User: What is the target, and where does the binder sit on it?

Advisor: The target is a pentapeptide repeat-containing protein from Cohnella faecalis, possibly just one domain of it. The binder, a nanobody, sits across a row of strands, their adjoining loops and a helix near the C-terminus. The structures and binding outcomes here are all computational estimates, and none has been measured.

User: Here are the sequences, each numbered sequentially, with no antibody numbering scheme.

Target: MGTGKGMELTGCYFENVIFDNCSLEGAMFSESYFYNCSFRNVNLSGARFSGYFENILDFTDVQLHGSHISIYTDQDSYERLRQDRNFGNKIKFVRAKEKSDLEISRESYKKNALRRSNMEE

Starting nanobody: QVQLAETGGGLVQPGGARTLSCAASESISSFEAMGWYRQAPGKPRELVAEIDSDGDTYYGDSLKGRFTISRDNAANTVNLQMNNLAPEDTALYYCNALKFVGGLLKDYWGQGTQVTVSS

The two are predicted to dock like this:
Amino acid sequence: MGTGKGMELTGCYFENVIFDNCSLEGAMFSESYFYNCSFRNVNLSGARFSGYFENILDFTDVQLHGSHISIYTDQDSYERLRQDRNFGNKIKFVRAKEKSDLEISRESYKKNALRRSNMEE
Amino acid sequence: QVQLAETGGGLVQPGGARTLSCAASESISSFEAMGWYRQAPGKPRELVAEIDSDGDTYYGDSLKGRFTISRDNAANTVNLQMNNLAPEDTALYYCNALKFVGGLLKDYWGQGTQVTVSS
């Protein structure tokens, strides 16, 4: 990376992904959904997330200085992330009141991500 | 299609003050959150301030006490009051908005307005 600017991804759908021992410094994940994902020993310094986190399984040893997390999430993930010493005050839990609402949102993000992938070919 | 327009940038003396405004192409009451980010050359974009639909505010770690974000519903703008400006505040300042559209939380950005703090 010659500019110091992180990767910018929009409209992505991640399911069952483990981000392990890697750097996502300065990355911007806009309009993206993370379902059943984990982050372990990851540098998220300067990273920004917007969209949804659902059923996040792990946030161990994550570096977050300068990062910003504007997401909706399910109640269990909110409680886990809120208790994480690195994320605790950066998560906004607004729209994940029922599993059916999350399922609808997840399907919408899945469809949108597939549509975007097909158009980019 | 939401469009955001920043105004208020420019050259300012150290210790000075400046207000940035972000006008939106639709009612700001329709957004889940609006905010300001900044980026200095060679640095990652960082949060300056955010205000959500409940009126709660959030500020970047190093900016506490000098900057204030507010909504002006009559003007349909989100404003950033910056006080006691210093050279480290020199950056391109971006407006951001989050809106729920068709099952997706959409992210909108303005083009940015430059703030330069120098003698």
């Amino acid at each position: 990376m010659g500019t110091g600017k992180g990767m910018e991804l929009t409209g992505c759908y991640f399911e069952n992904v483990i981000f392990d021992n890697c750097s996502l410094e300065g990355a911007m994940f806009s309009e993206s959904y993370f379902y059943n994902c984990s982050f372990r020993n990851v540098n998220l310094s300067g990273a920004r997330f917007s969209g949804y986190f659902e059923n996040i399984l792990d946030f161990t040893d994550v570096q977050l200085h300068g990062s910003h997390i504007s997401i909706y999430t399910d109640q269990d993930s909110y409680e886990r992330l809120r208790q994480d010493r690195n994320f605790g005050n950066k998560i906004k839990f607004v729209r994940a009141k029922e599993k059916s609402d999350l399922e609808i949102s997840r399907e919408s993000y899945k469809k949108n991500a597939l549509r975007r992938s097909n158009m980019e070919e | 299609q939401v469009q955001l327009a920043e105004t208020g940038g420019g050259l300012v003396q150290p210790g000075g003050a400046r207000t940035l405004s972000c006008a939106a192409s639709e009612s700001i009451s329709s957004f889940e959150a609006m905010g300001w980010y900044r980026q200095a050359p060679g640095k990652p974009r960082e949060l300056v301030a955010e205000i959500d639909s409940d009126g709660d505010t959030y500020y970047g770690d190093s900016l506490k006490g000098r900057f204030t974000i507010s909504r002006d519903n009559a003007a349909n703008t989100v404003n950033l009051q910056m006080n006691n400006l210093a050279p480290e505040d020199t950056a391109l300042y971006y407006c951001n908005a989050l809106k729920f559209v068709g099952g997706l939380l959409k992210d909108y950005w303005g083009q940015g307005t430059q703030v330069t703090v120098s003698s």

What happens with the nanobody edits Glu32Asp in CDR1 and Leu104Asp and Lys106Leu in CDR3?

Advisor: The design is less likely to bind, by the model. Originally, Glu32 hydrogen-bonds to the target's Tyr72, Leu104 packs against its helix at Ser108, Tyr109 and Asn112, and Lys106 forms a salt bridge with its Glu31. The variant has no reliable pose. Shortening Glu32, putting charge against the helix or removing the salt bridge could each contribute.

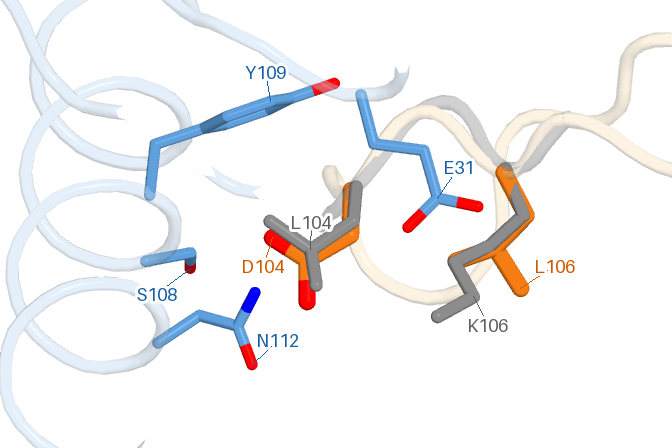
Leu104Asp and Lys106Leu near target Glu31, Ser108, Tyr109 and Asn112, with old side chains gray, new ones orange and target residues blue. Only one of the repeated predictions is pictured each time, with dashes for its possible hydrogen bonds; the discussion ignores those that don't recur across predictions.

User: What about Gly102Ser with Leu104Ala, both in CDR3?

Advisor: This pair is predicted to impair binding. Gly102 only grazes the target's Ser108, while Leu104 lies against the helix. The model cannot place the variant confidently. Alanine would cover less of the helix and serine may restrict the loop's backbone, but the two effects cannot be separated.

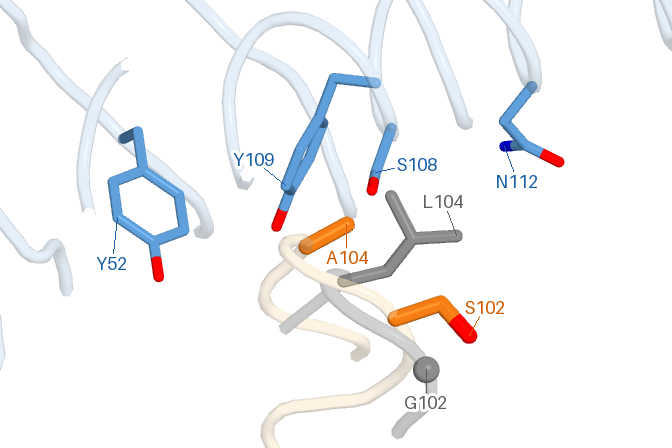
Gly102Ser and Leu104Ala with target Tyr52, Ser108, Tyr109 and Asn112.

User: And Asp107Phe, further along CDR3?

Advisor: The modelled interface deteriorates. Asp107 hydrogen-bonds to the target's Ser30 and Ser50, forms a salt bridge with Arg48 and makes a backbone hydrogen bond with Glu31. No dependable pose emerges with phenylalanine, whose bulky, nonpolar ring is probably a poor match for these polar partners.

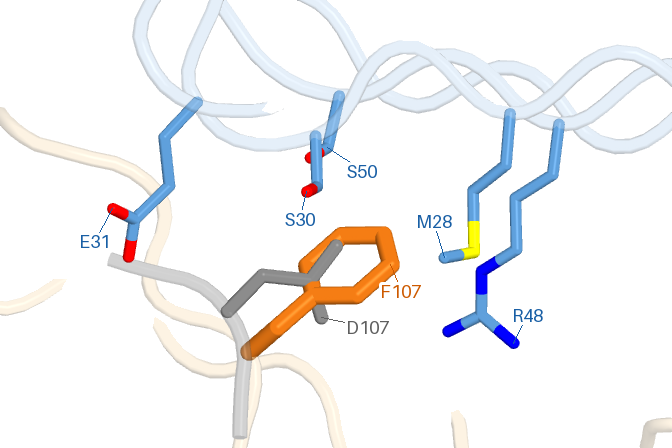
Asp107Phe with target Met28, Ser30, Glu31, Arg48 and Ser50.

User: How do Glu32Gln, Leu104Phe and Lys106Tyr fare together?

Advisor: They are predicted to be deleterious. The edits alter the residues that meet the target's Tyr72, helix and Glu31, respectively, removing two charges and adding two rings. The resulting pose is too uncertain to reveal new contacts, and no single edit can be blamed.

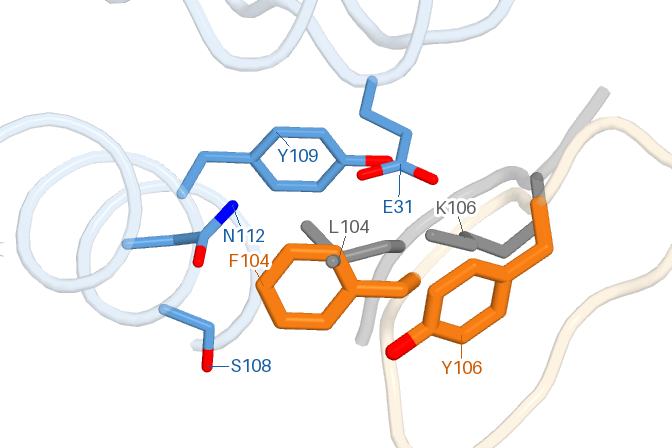
Leu104Phe and Lys106Tyr with target Glu31, Ser108, Tyr109 and Asn112.

User: What does Leu105Arg do in CDR3?

Advisor: It makes binding less likely, by the model. Leu105 rests on the target's Gly51 and Tyr72, with a backbone hydrogen bond to Tyr109. The arginine variant finds no convincing pose, plausibly because a long, charged side chain suits this compact, nonpolar spot badly.

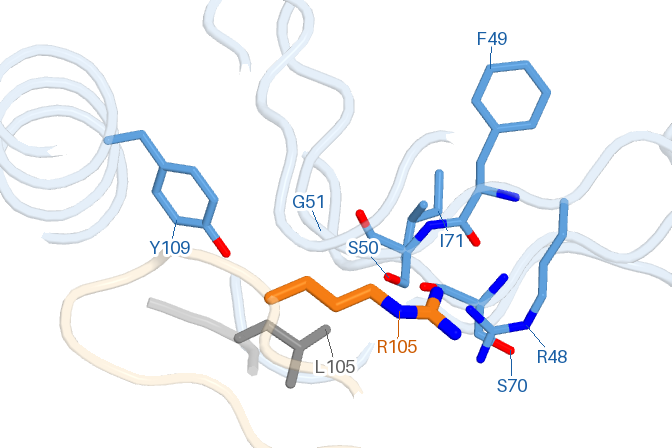
Leu105Arg with target Arg48, Ser50, Gly51, Ser70 and Tyr109.

User: And Leu105Ile?

Advisor: That edit is predicted to improve binding, and its design becomes the current lead. Isoleucine keeps leucine's contacts and also packs against the target's Tyr52. Elsewhere, the nanobody's Pro44 meets target Gly6, its Asp61 hydrogen-bonds to the backbone of target Gly66, and its Gly103 backbone bonds to target Tyr52. However, its Glu32 loses the hydrogen bond to target Tyr72, and its Tyr37 leaves target His68. The gain may reflect this wider resettling as much as the side chain itself.

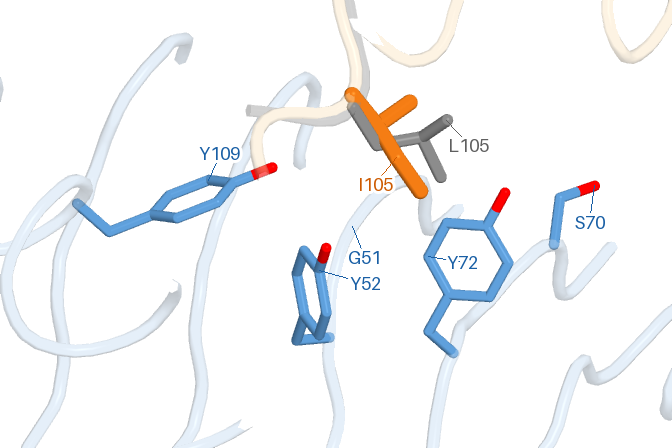
Leu105Ile with target Gly51, Tyr52, Ser70, Tyr72 and Tyr109.

User: What about Tyr58Phe in CDR2?

Advisor: It is predicted to be neutral, so the current lead stays. Both rings pack against the target's His68 and Lys92, suggesting that the hydroxyl adds little. Packing of the nanobody's Pro44 on target Gly6, and its Asp107 on target Ser30, drops away without apparent cost.

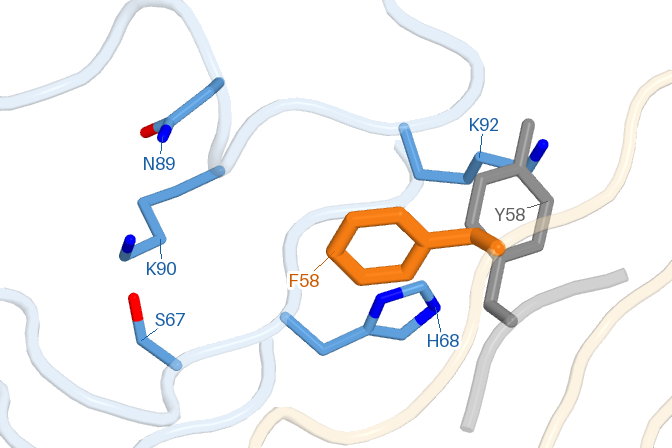
Tyr58Phe with target Ser67, His68, Asn89, Lys90 and Lys92.

User: And Tyr58Leu?

Advisor: The modelled interface deteriorates sharply. Tyrosine lies against the target's His68 and Lys92, whereas the leucine variant cannot be placed with confidence. Leucine's shape may fit poorly in these surroundings, though the contacts do not explain so large a drop.

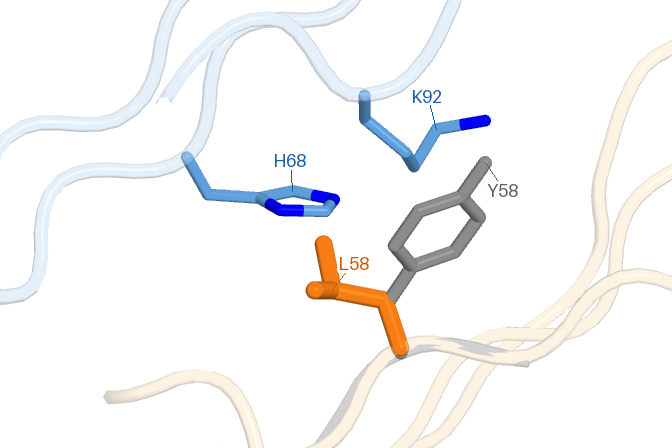
Tyr58Leu with target His68 and Lys92.

User: What comes of Leu104Tyr with Lys106Phe?

Advisor: The pair is predicted to be beneficial and is carried forward. In the current lead, Leu104 packs against the target's Ser108 and Tyr109. Tyrosine packs against target Glu31, Tyr109 and Asn112 and hydrogen-bonds to Glu31 and Asn112, linking a loop of the target to its helix. Lys106 by now only brushes target Glu31, as does its replacement. The new contacts point to Tyr104, but this design alone cannot divide the credit.

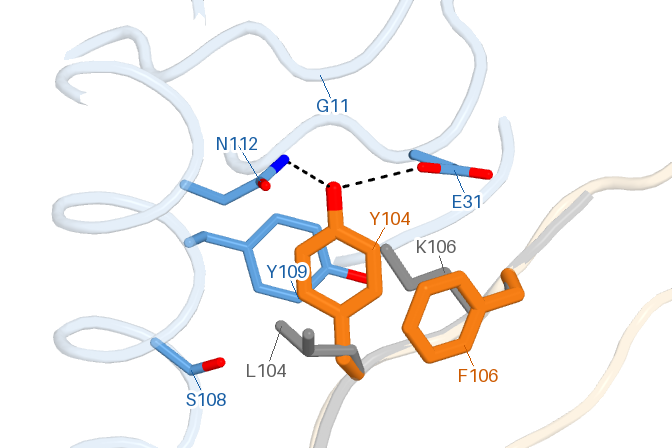
Leu104Tyr and Lys106Phe with target Gly11, Glu31, Ser108, Tyr109 and Asn112.

User: What if Phe106Leu follows?

Advisor: Binding is predicted to be impaired. Either side chain makes only glancing contact with the target's Glu31, so the cause seems indirect. The nanobody's Tyr104 loses its hydrogen bond to target Glu31 and its Arg45 loses a salt bridge to target Glu8, although its Glu32 gains one to target Arg95. Phenylalanine may help hold CDR3 in position.

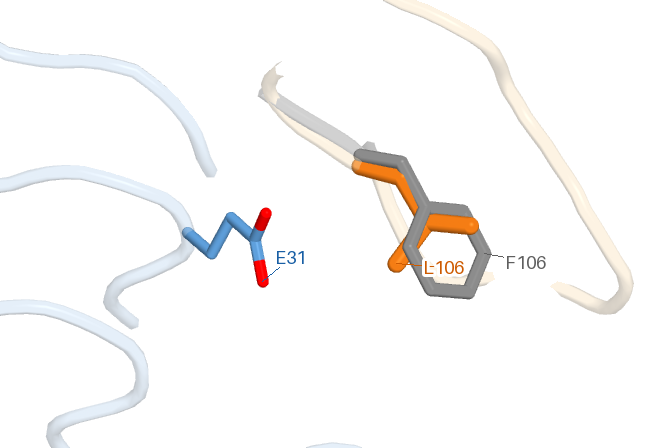
Phe106Leu beside target Glu31.

User: How does Asp107Ala fare?

Advisor: This design is much less likely to bind, by the model, and has no reliable pose. A methyl group cannot replace aspartate's bonds to the target's Ser30, Ser50 and Arg48. Since alanine adds no bulk, losing those bonds is the likely cause.

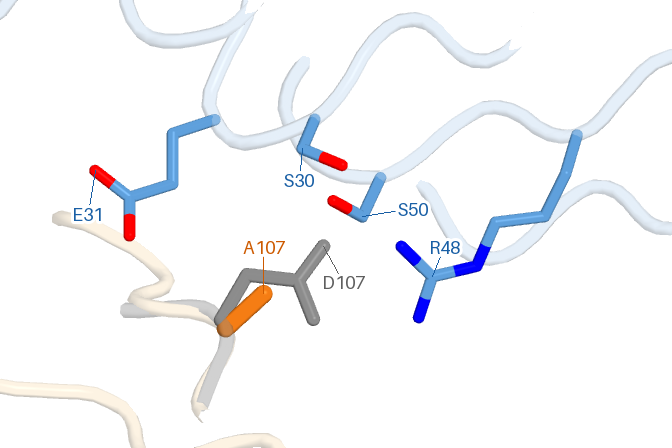
Asp107Ala with target Ser30, Glu31, Arg48 and Ser50.

User: And Asp107Lys?

Advisor: It is predicted to be strongly deleterious. Aspartate pairs with the target's Arg48 and accepts hydrogen bonds from the nearby serines. Lysine leaves the pose unresolved, presumably because it is longer and brings a positive charge next to that arginine.

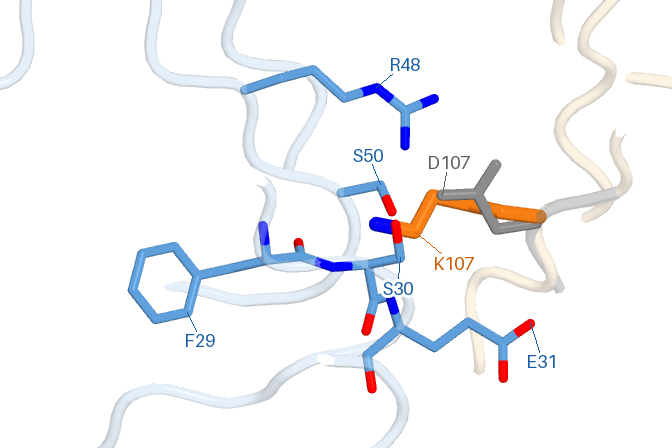
Asp107Lys with target Phe29, Ser30, Glu31, Arg48 and Ser50.

User: What does Tyr104Phe do?

Advisor: The edit is predicted to impair binding severely, and the model settles on no clear pose. Phenylalanine keeps the ring but lacks the hydroxyl available for hydrogen bonding to the target's Glu31 and Asn112. This suggests that a ring here needs its polar tip, even though the smaller leucine was accommodated without one.

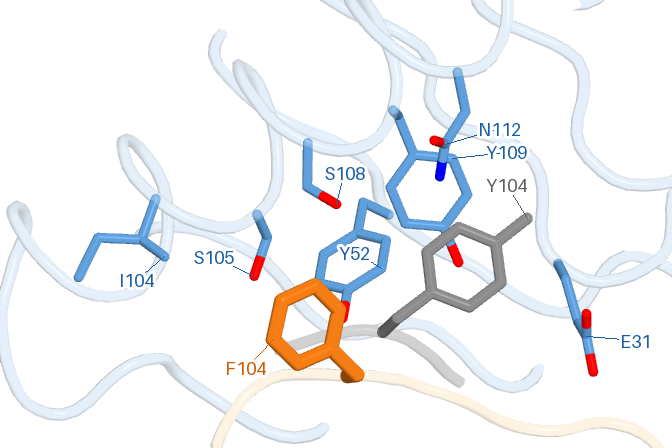
Tyr104Phe with target Glu31, Tyr52, Ser108, Tyr109 and Asn112.

User: What about Ile105Leu, which restores the starting residue?

Advisor: The modelled interface improves, making this design the current lead. Leucine keeps the packing on the target's Gly51 and Tyr72 and the backbone bond to Tyr109, while giving up isoleucine's contact with Tyr52. The contacts do not explain the gain. The nanobody now has Tyr104 and Phe106 on either side, so the preferred shape may depend on its neighbors.

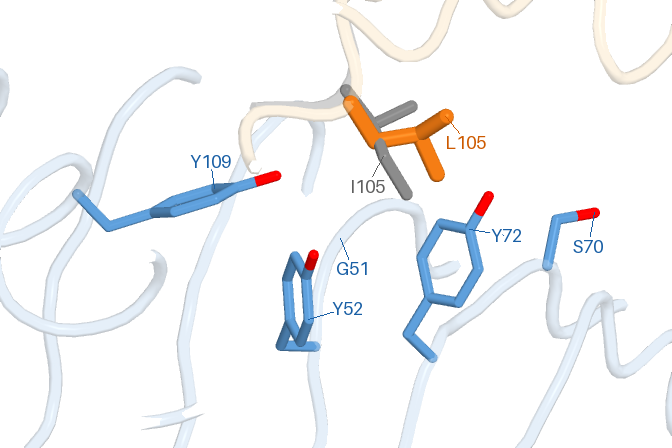
Ile105Leu with target Gly51, Tyr52, Ser70, Tyr72 and Tyr109.

User: And Asp107Asn?

Advisor: Binding becomes far less likely, by the model, with no trustworthy pose. Asparagine is about the size of aspartate and could still hydrogen-bond to the target's Ser30 and Ser50, but it cannot form the salt bridge with Arg48. Taken with the phenylalanine, alanine and lysine designs, this suggests that the negative charge itself matters.

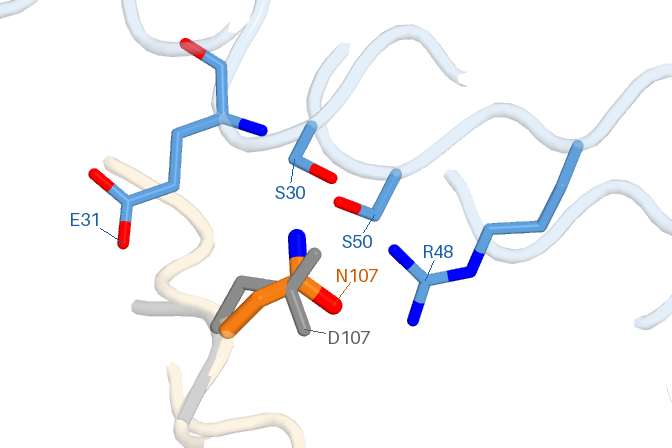
Asp107Asn with target Ser30, Glu31, Arg48 and Ser50.

User: What happens with Ala33Glu in CDR1, Tyr58Ile in CDR2 and Phe100Met in CDR3?

Advisor: Together they are predicted to improve binding, and all three are kept. Ala33 hardly reaches the target's Lys92, whereas glutamate hydrogen-bonds to Ser70 and packs against Phe93. Ile58 retains tyrosine's contact with target Lys92 but not His68, and Met100 rests on target Tyr72 as phenylalanine did. The nanobody's Leu98 also gains packing on target Ser50, while its Arg45 loses the salt bridge to target Glu8.

Glutamate's longer reach is a plausible contributor, but no edit is isolated. Despite the leucine result, a ring at nanobody position 58 appears dispensable in this combination.

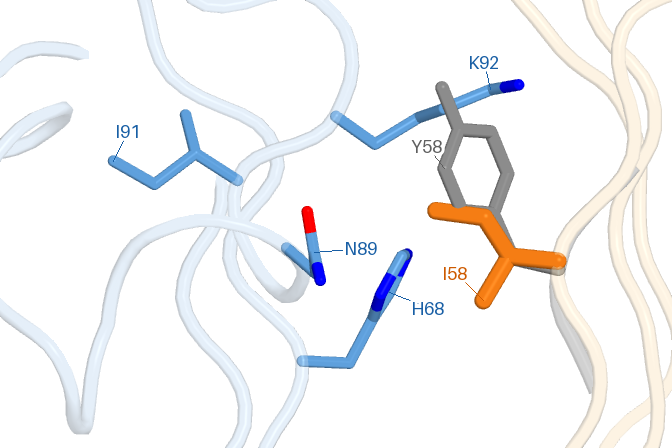
Tyr58Ile with target His68, Asn89, Ile91 and Lys92.

User: What about Phe31Ile in CDR1?

Advisor: The modelled interface is essentially unchanged, and the current lead keeps Phe31. Neither side chain makes lasting contact with the target, which probably explains why the swap matters so little.

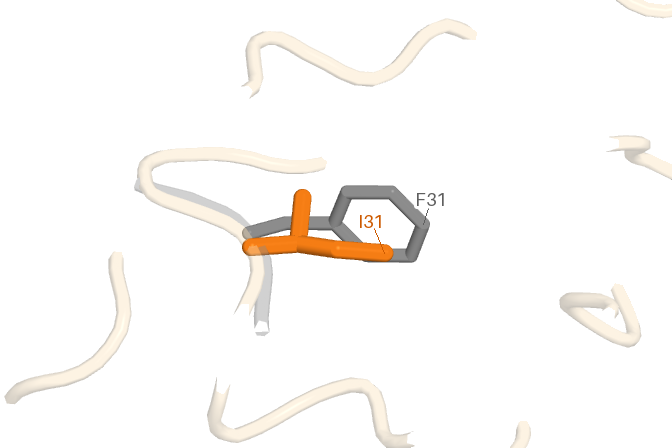
Phe31Ile, with no target residue close enough to be drawn.

User: And Glu50Gly in CDR2?

Advisor: It is predicted to be beneficial and joins the current lead. Glu50 hydrogen-bonds to and packs against the target's His68, while glycine merely grazes Phe93. The nanobody's Glu33 now takes up a hydrogen bond to target His68. Its Asp54 gains a salt bridge to target Arg95, and its Asp56 packs against target Lys92 as Ile58 leaves that residue. Removing Glu50 may relieve crowding and repulsion between the two glutamates, letting CDR2 settle against the target.

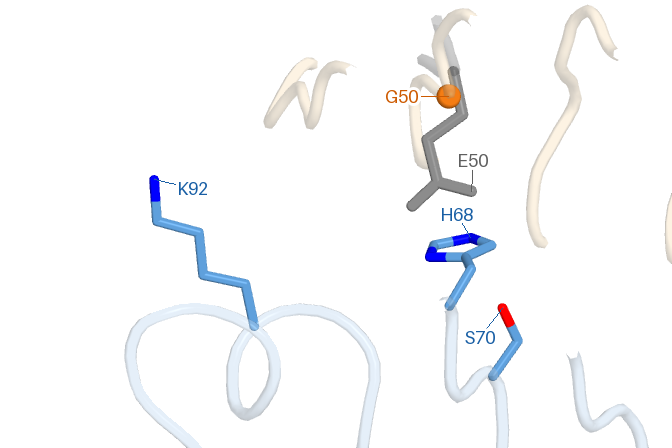
Glu50Gly with target His68, Ser70 and Lys92.

User: Which design is best overall?

Advisor: The best carries Ala33Glu, Glu50Gly, Tyr58Ile, Phe100Met, Leu104Tyr and Lys106Phe, with Leu105 restored. By the model, it is far more likely to bind than the starting nanobody, and its interface is confidently predicted.

Final nanobody: QVQLAETGGGLVQPGGARTLSCAASESISSFEEMGWYRQAPGKPRELVAGIDSDGDTIYGDSLKGRFTISRDNAANTVNLQMNNLAPEDTALYYCNALKMVGGYLFDYWGQGTQVTVSS

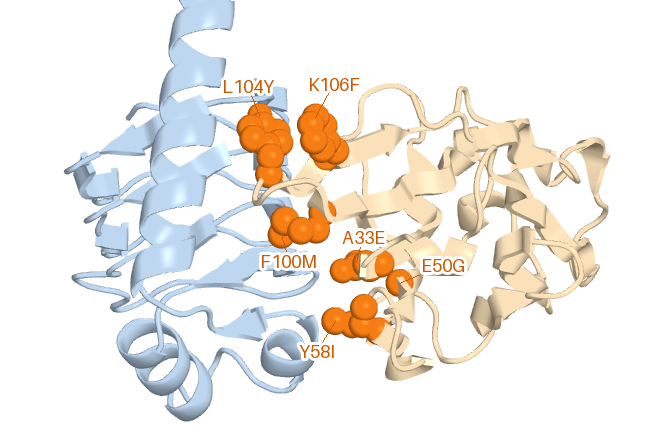
The whole final complex, with the target pale blue, the nanobody pale orange and side chains that differ from the start as orange spheres.

User: So what does this target want from a binder?

Advisor: The predictions favor a CDR3 anchored by Asp107, whose short, acidic side chain meets the target's Ser30, Ser50 and Arg48. They also favor Tyr104, with its hydroxyl, between the target's Glu31 and helix. Nanobody position 105 suits a branched, nonpolar side chain against target Gly51 and Tyr72, with leucine preferred when flanked by Tyr104 and Phe106. Phenylalanine does better than leucine at 106, apparently indirectly.

Across the strands, the favored arrangement has the nanobody's Glu33 bonding to target His68 and Ser70, with glycine at nanobody position 50 leaving room. Its Asp52 and Asp54 pair with target Arg95, and its Ile58 and Met100 supply nonpolar packing, though their individual value is untested. Framework residues complete the interface, with Tyr37 on target Arg48, Leu47 on target His68, and Arg45 and Trp109 on target Met28.

In the nanobody, the predictions argue against removing or reversing the charge at 107, phenylalanine at 104, arginine at 105 and leucine at 58. Preferences among similar side chains can shift, so they deserve rechecking whenever neighboring residues change.